The binder covers a patch of strands, helices and loops on a bacterial YchJ-like middle NTF2-like domain-containing protein, a surface that mixes aromatic, aliphatic and charged side chains. The structures and effects described here come from a structural model and have not been verified by experiment.

Target sequence: MSSLPPKICPCQPNSAQARRYVDCCQPIHADITRAERPEQLMRARYSAFCLSLADFLIDSWDPAHCPARADLEGAGPQWLALEILDSGQDADTGMVRFHATFFEQGKFQQLQELSRFHHDGHHWRYVDGDAEWHTLTPGRNSLCPCGSGKKIKRCCTA

Starting binder, a helical miniprotein of 73 residues: MLKKFLKVLKRFEKKYKKTNKKNEKAVKQFIKEVENGEDPKDILKRALKIAKFLGKSFIEFYKPIYKAFKKLE

Modelled complex:
């Protein structure tokens, strides 16, 4: 095993209460039916992007909206933080509203999405969402959006 | 060289004007970002990476623009 699983789950904030991967997304990555709520699947999908788990991502997608595997195998953005703002479900439909921060080309970006989910009788699947993204312009002396606790000038932009 | 990238984007805007209002809006926003000084190749590289997270329809939107930009090189 050339790499160990991360200690802290990628979907978790940088805080003392952050859950370990083995107690958060890893069980869902091992068995997708353990995602009992749309929010749990959203966190597992985010973590799967961070960990490049293409098989899980494909299983987690509505088939009509799923990218080709080849499109998932290239480099994605450097995801830094996930913040879930709202989630809910009604019967076999669900939603998650979230912000995800990434670093790309020397700039911090924030993706904002209202995501739609569907339970197909076996497990939750991501369908699609209303998404937009924009550049964040935090000051150089501000704390880094990655959650390291360092100022931006001594972290991702160093 | 910037004029050539804008010409490509305006071709896509015209293509979508009658056929796909979502895509027309997205191309218009792309044009605004280029006109505000951002490098169109950087915008597109970033967008293609995000599209992998968002799914098939976003990938299908950006890939033809990427191919058209590659022909300018």
């Amino acid at each position: 095993m050339s790499s160990l699983p991360p200690k802290i789950c990628p979907c978790q904030p940088n805080s003392a209460q952050a859950r370990r991967y083995v107690d958060c997304c890893q069980p869902i990555h091992a068995d997708i039916t353990r995602a009992e709520r749309p929010e749990q699947l959203m966190r597992a999908r985010y973590s799967a992007f961070c960990l490049s788990l293409a098989d899980f991502l494909i299983d987690s997608w509505d088939p009509a909206h799923c990218p080709a595997r080849a499109d998932l195998e290239g480099a994605g953005p450097q995801w830094l933080a996930l913040e879930i703002l709202d989630s809910g479900q009604d019967a076999d439909t669900g939603m998650v509203r979230f912000h995800a921060t990434f670093f790309e080309q020397g700039k911090f970006q924030q993706l904002q999405e209202l995501s739609r989910f569907h339970h197909d009788g076996h497990h939750w699947r991501y369908v699609d969402g209303d998404a937009e993204w924009h550049t964040l312009t935090p000051g150089r002396n501000s704390l880094c959006p990655c959650g390291s606790g360092k100022k931006i000038k001594r972290c991702c932009t160093a | 060289m910037l004029k050539k990238f804008l010409k490509v984007l305006k071709r896509f805007e015209k293509k979508y004007k009658k056929t796909n209002k979502k895509n027309e809006k997205a191309v218009k926003q792309f044009i605004k970002e280029v006109e505000n000084g951002e490098d169109p190749k950087d915008i597109l590289k970033r967008a293609l990476k995000i599209a992998k997270f968002l799914g098939k329809s976003f990938i299908e939107f950006y890939k033809p623009i990427y191919k058209a930009f590659k022909k300018l090189e």

Each mutant is compared with the template, the best design so far, which stays the same unless a replacement is named. Mutations are always in the binder, and the residues they contact are the target's.

What do Phe53→Ser and Lys56→Phe do? Phe53, in helix 3, rests among the target's Met42, Phe49, Trp79, Phe98 and Leu111. Lys56, in helix 4, lies against His65, with a hydrogen bond between their backbones.

Prediction: The mutant ranks far lower and has no reliable placement on the target. Small, polar serine would leave a hydrophobic pocket unfilled, though Phe56 may share the blame.

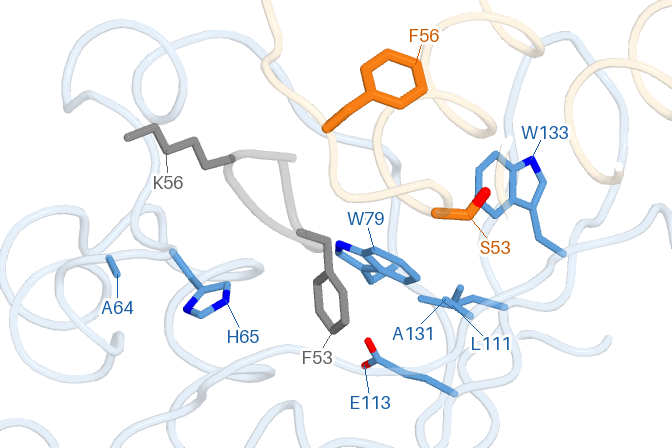
Phe53→Ser and Lys56→Phe overlaid on the template's pose near target His65, Trp79 and Leu111, with old side chains gray, new ones orange and target residues blue. Each close-up shows one of several predicted models, with close polar atoms joined by dashes; the description keeps to bonds found in a majority of the models.

How does the binder respond to Lys52→Ile, Phe53→Gln and Gly55→Tyr? Beside the pocket-filling Phe53, Lys52 touches Asp71 and hydrogen-bonds to the Ala75 backbone. Gly55, in a loop, grazes Trp61, His65 and Pro67.

Prediction: The effect is strongly negative, with no dependable binding mode. Glutamine would bring a polar amide into nonpolar surroundings, and isoleucine cannot make lysine's side-chain hydrogen bond.

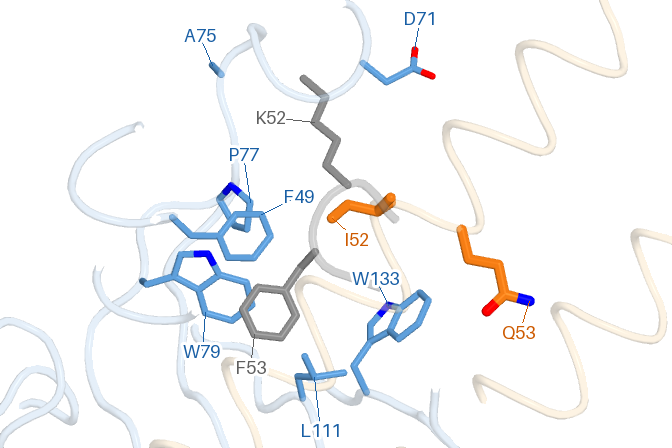
Phe53→Gln and Lys52→Ile overlaid on the template's pose near target Asp71, Ala75 and Trp79.

What follows from Arg46→Glu with Phe53→Leu? Arg46, in helix 3, lies along Phe102, Glu104 and Gln109 and hydrogen-bonds to Gln105, while Phe53 occupies the pocket.

Prediction: The pair greatly destabilizes the complex, leaving its geometry uncertain. Leucine is hydrophobic but smaller than phenylalanine, and the new glutamate could be repelled by the target's Glu104.

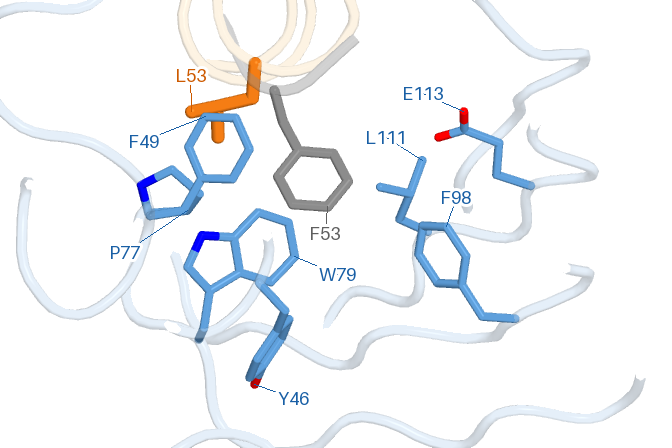
Phe53→Leu with target Phe49, Trp79, Phe98 and Leu111.

What about Phe53→Val and Lys56→Trp, at the pocket and the His65 contact respectively?

Prediction: This mutant ranks far below the template and finds no convincing pose. Valine probably reaches too little of the pocket, and a bulky indole may fit poorly beside His65.

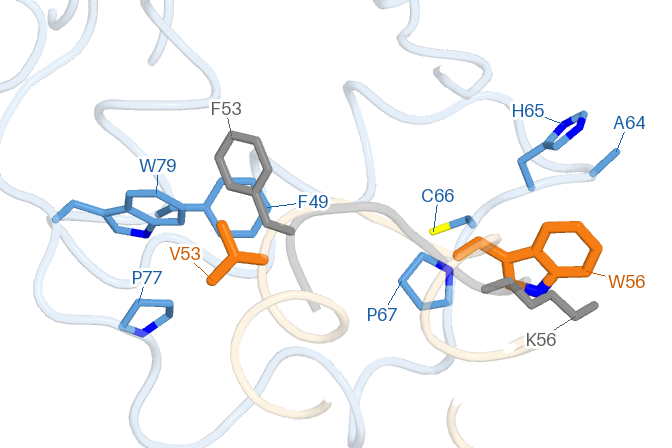
Phe53→Val and Lys56→Trp with target Phe49, His65 and Trp79.

How do Glu38→Tyr, Phe53→Leu and Lys63→Glu fare? Loop residue Glu38 has no lasting contact, Phe53 fills the pocket, and Lys63 in helix 4 forms a salt bridge with Asp71.

Prediction: Binding is expected to be much weaker, and the placement is unreliable. Besides shrinking the pocket residue, the mutations replace an attractive charge pair with two acids.

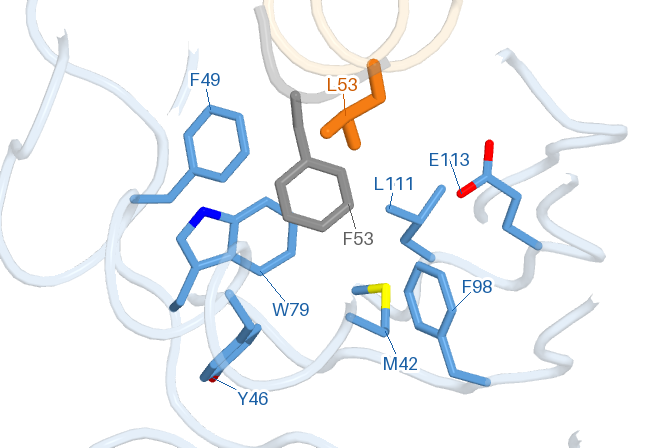
Phe53→Leu overlaid on the template's pose near target Met42, Phe49, Trp79 and Phe98.

What happens with Lys45→His, Ile50→Leu and Phe53→Arg? All lie in helix 3, where Lys45 brushes Gln105, Ile50 touches Phe102 and Trp133, and Phe53 sits in the pocket.

Prediction: The effect is large and negative, and no trustworthy complex emerges. Burying arginine's charge among hydrophobic side chains is the likeliest cost, although it is not tested alone.

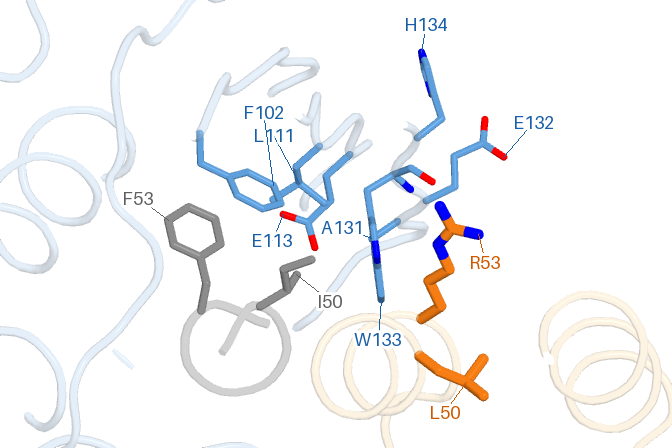
Phe53→Arg and Ile50→Leu overlaid on the template's pose near target Phe102, Leu111 and Trp133.

What comes of Arg46→Leu and Lys49→Ala? Arg46 lies by Phe102 and hydrogen-bonds to Gln105. The binder's Lys49 runs along Gly76 and Pro77 and forms a salt bridge with Glu104.

Prediction: The ranking is essentially unchanged. Leu46 touches Phe102, Gln109 and Trp133, while Ala49 reaches only Glu104. The binder's Gln29 and Phe30 gain contact with Trp133, which may offset the lost polar bonds.

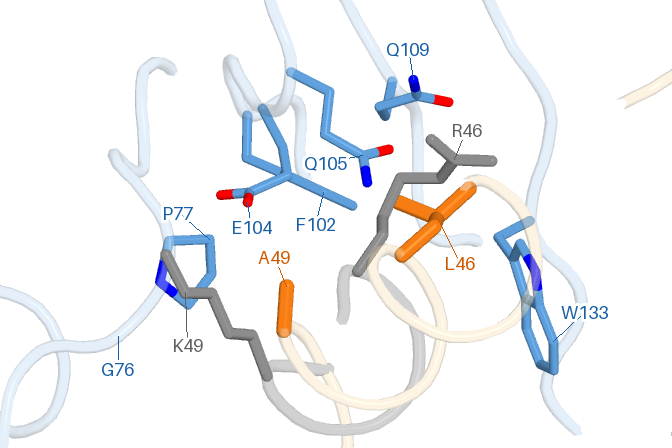
Arg46→Leu and Lys49→Ala with target Phe102, Glu104, Gln109 and Trp133.

What is the effect of Ile50→Gln, Lys56→Leu and Lys63→Gln? The original residues meet Phe102 and Trp133, His65, and Asp71, respectively.

Prediction: The complex is heavily destabilized and its arrangement is in doubt. Phe53 is intact, so it is evidently not sufficient. A polar group between aromatic rings and the loss of a salt bridge could both contribute.

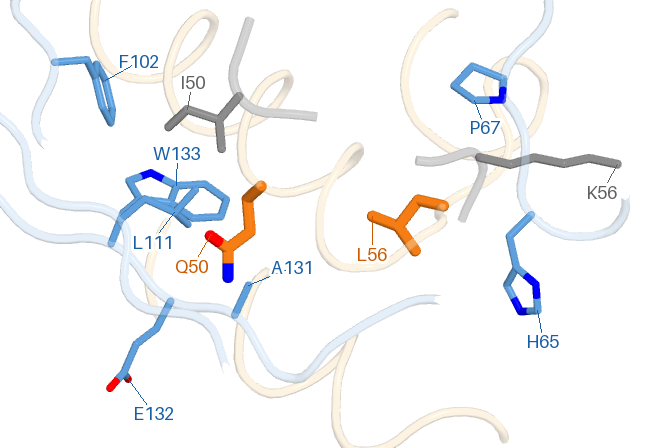
Lys56→Leu and Ile50→Gln overlaid on the template's pose near target His65, Phe102 and Trp133.

Where do Ile50→Val, Leu54→Tyr and Lys63→Tyr lead? Ile50 touches Phe102 and Trp133, Leu54 in helix 3 nestles against Leu111, Ala131 and Trp133, and Lys63 pairs with Asp71.

Prediction: The mutant ranks much lower, without a settled pose. Tyrosine may be too large for the space leucine fills, and at position 63 it cannot form a salt bridge.

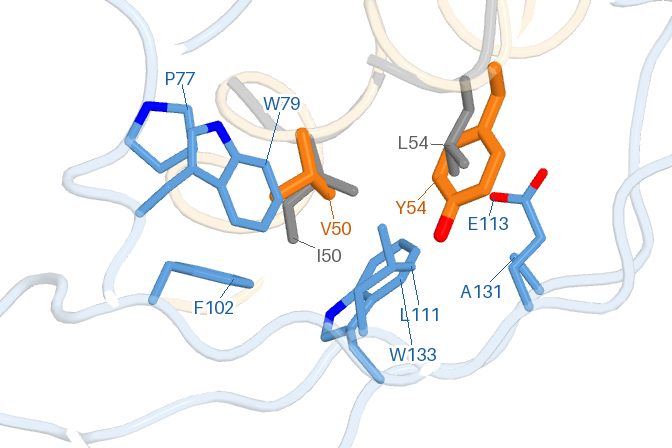
Leu54→Tyr and Ile50→Val with target Phe102, Leu111, Ala131 and Trp133.

How do Arg46→Leu, Ile50→Leu and Lys56→Ile work together? Arg46 and Ile50 both border Phe102, and Lys56 adjoins His65.

Prediction: The mutant is expected to bind far more weakly, with no well-defined position. Leu46 was tolerated alongside Ala49, so suspicion falls on leucine's different branching at 50 or on isoleucine at 56.

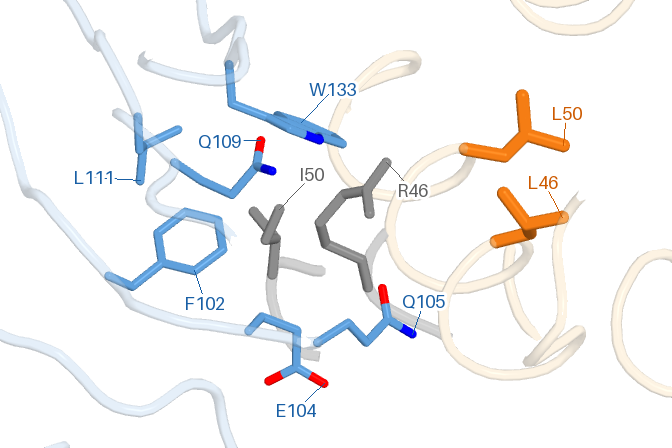
Arg46→Leu and Ile50→Leu overlaid on the template's pose near target Phe102, Gln109 and Trp133.

What do Lys52→Tyr and Phe53→Leu bring? Lys52 contacts Asp71 and the Ala75 backbone, next to Phe53 in the pocket.

Prediction: The effect is sharply negative, and the binder cannot be placed with confidence. Leu53 has now fared poorly with three different sets of partners, suggesting that hydrophobicity alone does not satisfy this pocket.

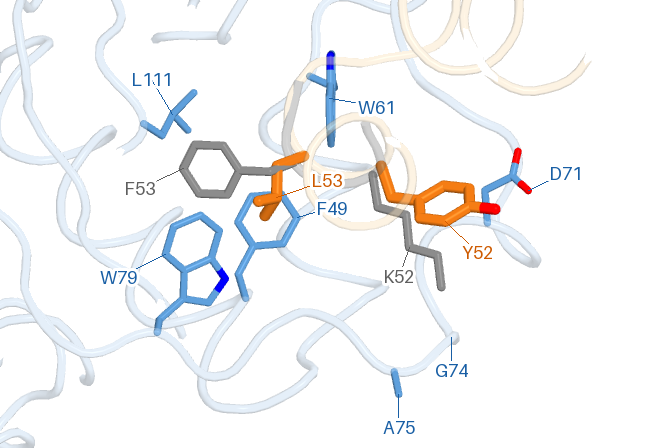
Phe53→Leu and Lys52→Tyr with target Phe49, Asp71, Ala75 and Trp79.

What results from Asp42→Lys and Phe58→Ser? Asp42, in helix 3, touches Gln105 and hydrogen-bonds to it through the backbone. Phe58, in helix 4, only skims Ala131 and Trp133.

Prediction: The effect is about neutral. Lys42 still touches Gln105, Ser58 has no persistent contact, and the binder's Arg46 trades its Gln105 hydrogen bond for a salt bridge with Glu104. Both positions seem peripheral.

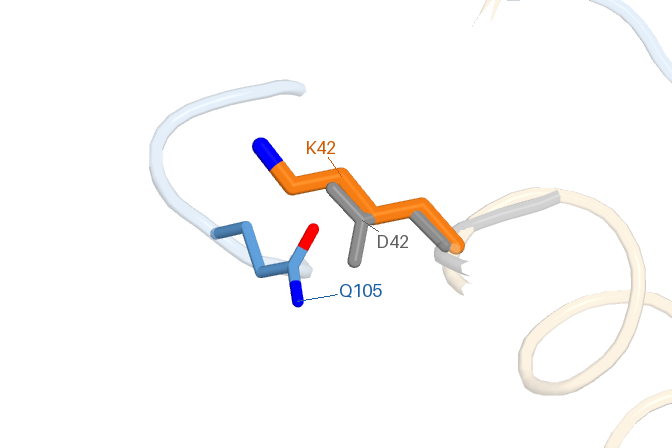
Asp42→Lys with target Gln105.

What about Lys45→Met, Lys49→Arg and Phe58→Ala? Lys45 and Phe58 have only glancing contacts, whereas Lys49 lies on Gly76 and Pro77 and pairs with Glu104.

Prediction: The mutant ranks about level with the template. Arg49 keeps the salt bridge and the Gly76 and Pro77 contacts, as suits another long cation. Met45 and Ala58 make no regular contact, but probably had little to lose.

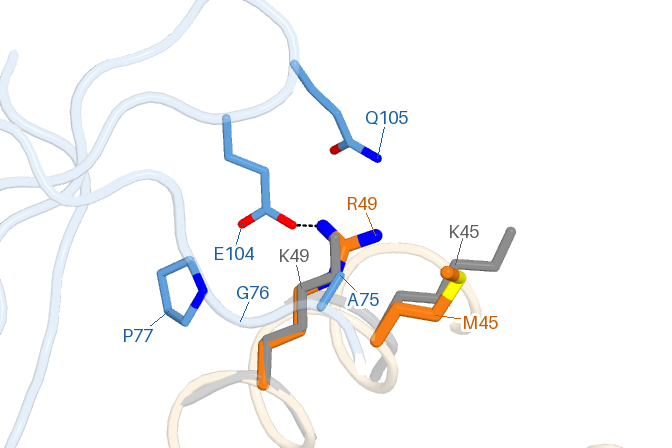
Lys49→Arg and Lys45→Met with target Pro77, Glu104 and Gln105.

How does the complex take Gly55→Tyr and Lys56→Asn? Gly55 passes lightly by Trp61, His65 and Pro67, and Lys56 bonds to the His65 backbone.

Prediction: It is severely destabilized, with no credible pose. Glycine may allow a turn or close approach that tyrosine prevents, which could also disturb the neighboring backbone bond. The part played by Asn56 is unresolved.

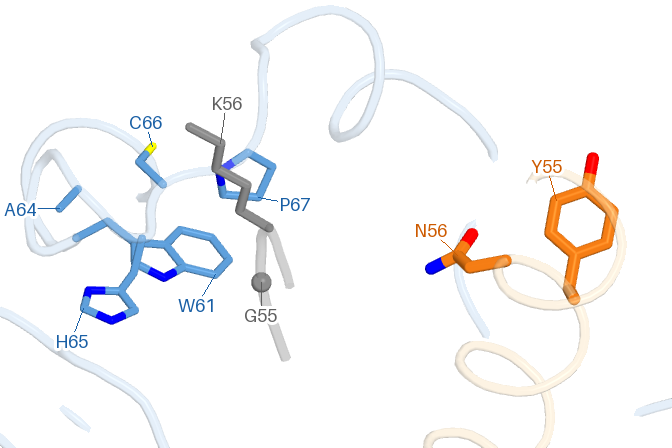
Lys56→Asn and Gly55→Tyr overlaid on the template's pose near target Trp61, His65 and Pro67.

What do Lys49→Tyr and Ile50→Val do? Lys49 meets Gly76, Pro77 and, through a salt bridge, Glu104. Ile50 touches Phe102 and Trp133.

Prediction: The mutant ranks higher and becomes the template. Tyr49 keeps the same neighbors without the salt bridge, and Val50 touches only Trp133. In the binder's helix 2, Lys25 now reaches Glu132, and Gln29 lies against Trp133 and hydrogen-bonds to its backbone. A ring may suit the proline surface, and smaller valine may let helix 2 approach, but neither is isolated. Val50's earlier poor showing probably reflects its partners, Tyr54 and Tyr63.

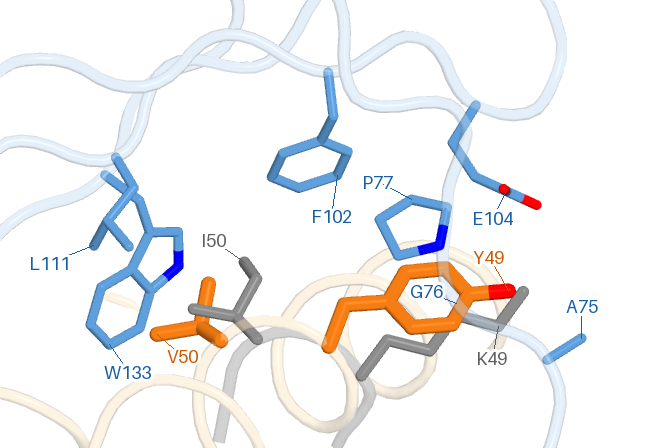
Lys49→Tyr and Ile50→Val with target Pro77, Phe102, Glu104 and Trp133.

What follows from Arg46→Leu and Phe53→Met? In this template, Arg46 touches Phe102, Gln109 and Trp133 and hydrogen-bonds to Gln109. Phe53's pocket also includes the target's Tyr46.

Prediction: Binding is modelled as much weaker. Leu46 lies against Phe102, Glu104 and Gln109, Met53 loses the target's Met42, and the binder's Lys25 and Gln29 lose their contacts with Glu132 and Trp133. Flexible methionine probably substitutes poorly for a rigid, flat ring.

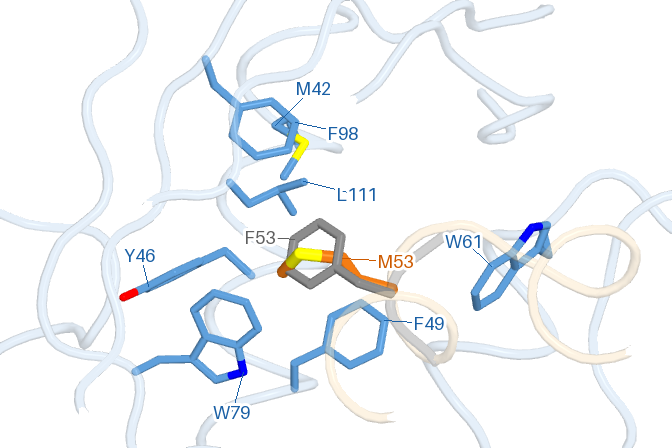
Phe53→Met with target Met42, Tyr46, Phe49, Trp79 and Phe98.

How do Tyr49→Leu and Phe53→Met fare? Tyr49 covers Gly76, Pro77 and Glu104, and Phe53 fills the pocket.

Prediction: The effect is strongly negative. Leu49 retains tyrosine's contacts, but Met53 reaches only the target's Tyr46, Phe49 and Trp79, and the binder's Lys25 loses its salt bridge with Glu132. Incomplete filling of the pocket is the likelier cause.

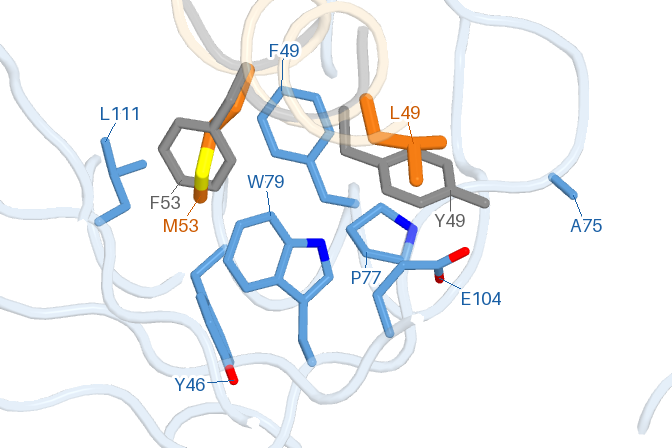
Phe53→Met and Tyr49→Leu with target Phe49, Pro77, Trp79 and Glu104.

What happens with Lys22→Gln, Gln29→Ile and Tyr49→Leu? Lys22, in helix 2, pairs with Asp128 and hydrogen-bonds to the Gly129 backbone, but sits near positively charged Arg116. Gln29 touches Trp133 and bonds to its backbone, and Tyr49 covers Gly76, Pro77 and Glu104.

Prediction: The mutations stabilize the complex, and this mutant becomes the template. Gln22 touches Ala131 and hydrogen-bonds to its backbone, Ile29 lies against Glu132 and Trp133, and Leu49 keeps tyrosine's neighbors. The binder's Ala26 also gains Trp133, though Lys25 loses Glu132. Relief of charge repulsion and more nonpolar cover for Trp133 may both help. Leu49's presence here further implicates Met53 in the previous mutant.

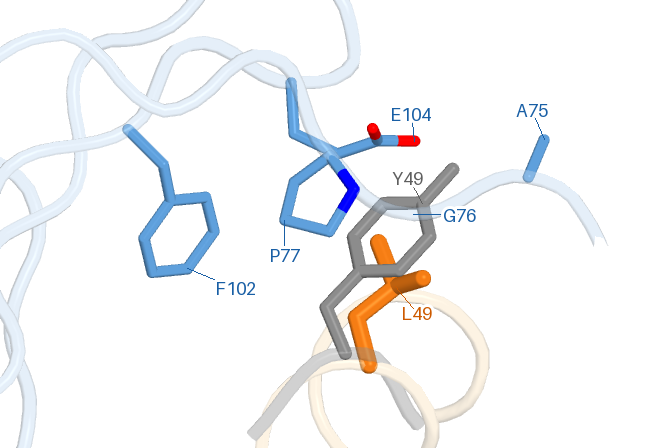
Tyr49→Leu with target Gly76, Pro77 and Glu104.

What is the effect of Glu38→Met and Lys45→Glu? In the current template, Glu38 forms a salt bridge with Lys107, and Lys45 forms one with Glu104.

Prediction: The mutant ranks far lower. Met38 merely brushes Lys107, and Glu45, although it hydrogen-bonds to Gln105, puts a negative charge beside Glu104. Losing both bridges and adding repulsion plausibly explains the drop.

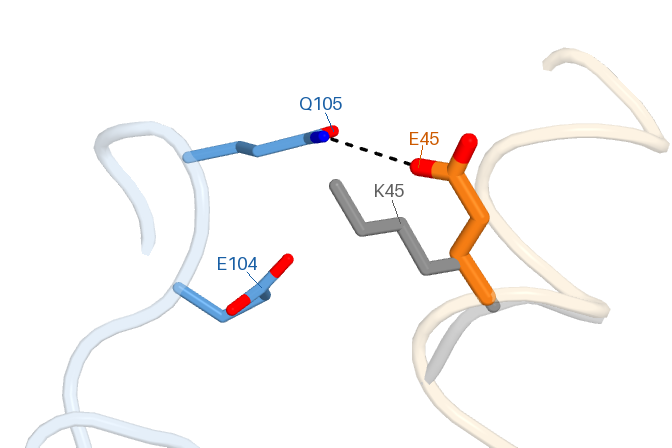
Lys45→Glu with target Glu104 and Gln105.

The best design overall carries Lys22→Gln, Gln29→Ile, Lys49→Leu and Ile50→Val. It ranks far above the starting binder, and its interface is modelled with confidence.

Final sequence: MLKKFLKVLKRFEKKYKKTNKQNEKAVKIFIKEVENGEDPKDILKRALLVAKFLGKSFIEFYKPIYKAFKKLE

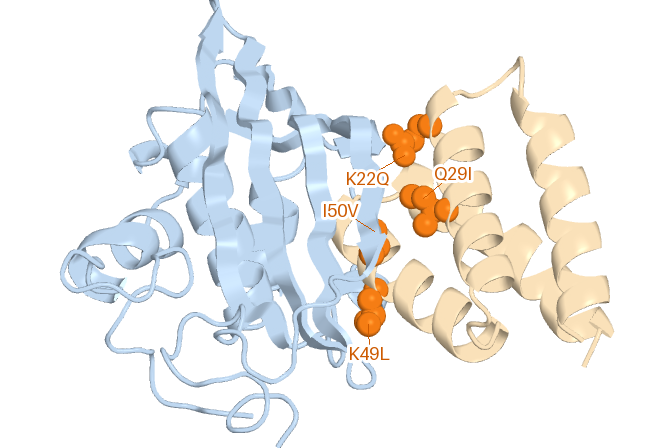
The final complex, with the target pale blue, the binder pale orange and side chains that differ from the start as orange spheres.

What does this target want from a binder? The predictions favor, above all, phenylalanine at binder position 53, in the pocket formed by the target's Met42, Phe49, Trp79, Phe98 and Leu111. Every mutant with a smaller, polar, charged or more flexible residue there ranks far lower, though each also carries other mutations.

They also favor nonpolar cover for the target's Trp133 and its surroundings, supplied by the binder's Ala26, Ile29, Phe30, Val50 and Leu54, with neutral Gln22 bonding to the target's Ala131 backbone. Position 49 needs no charge, and both improved designs put tyrosine or leucine there, against the target's Pro77. At the rim, the favored charges are complementary, with binder Glu38 facing Lys107 and binder Lys45 facing Glu104. Positions 42 and 58 look permissive in the starting design.

The predictions argue against acids near the target's Glu104 or Asp71, glutamine or leucine at 50, and tyrosine at 54. They also favor keeping the binder's Gly55 and Lys56 beside the target's His65, although these positions too were changed only in combination.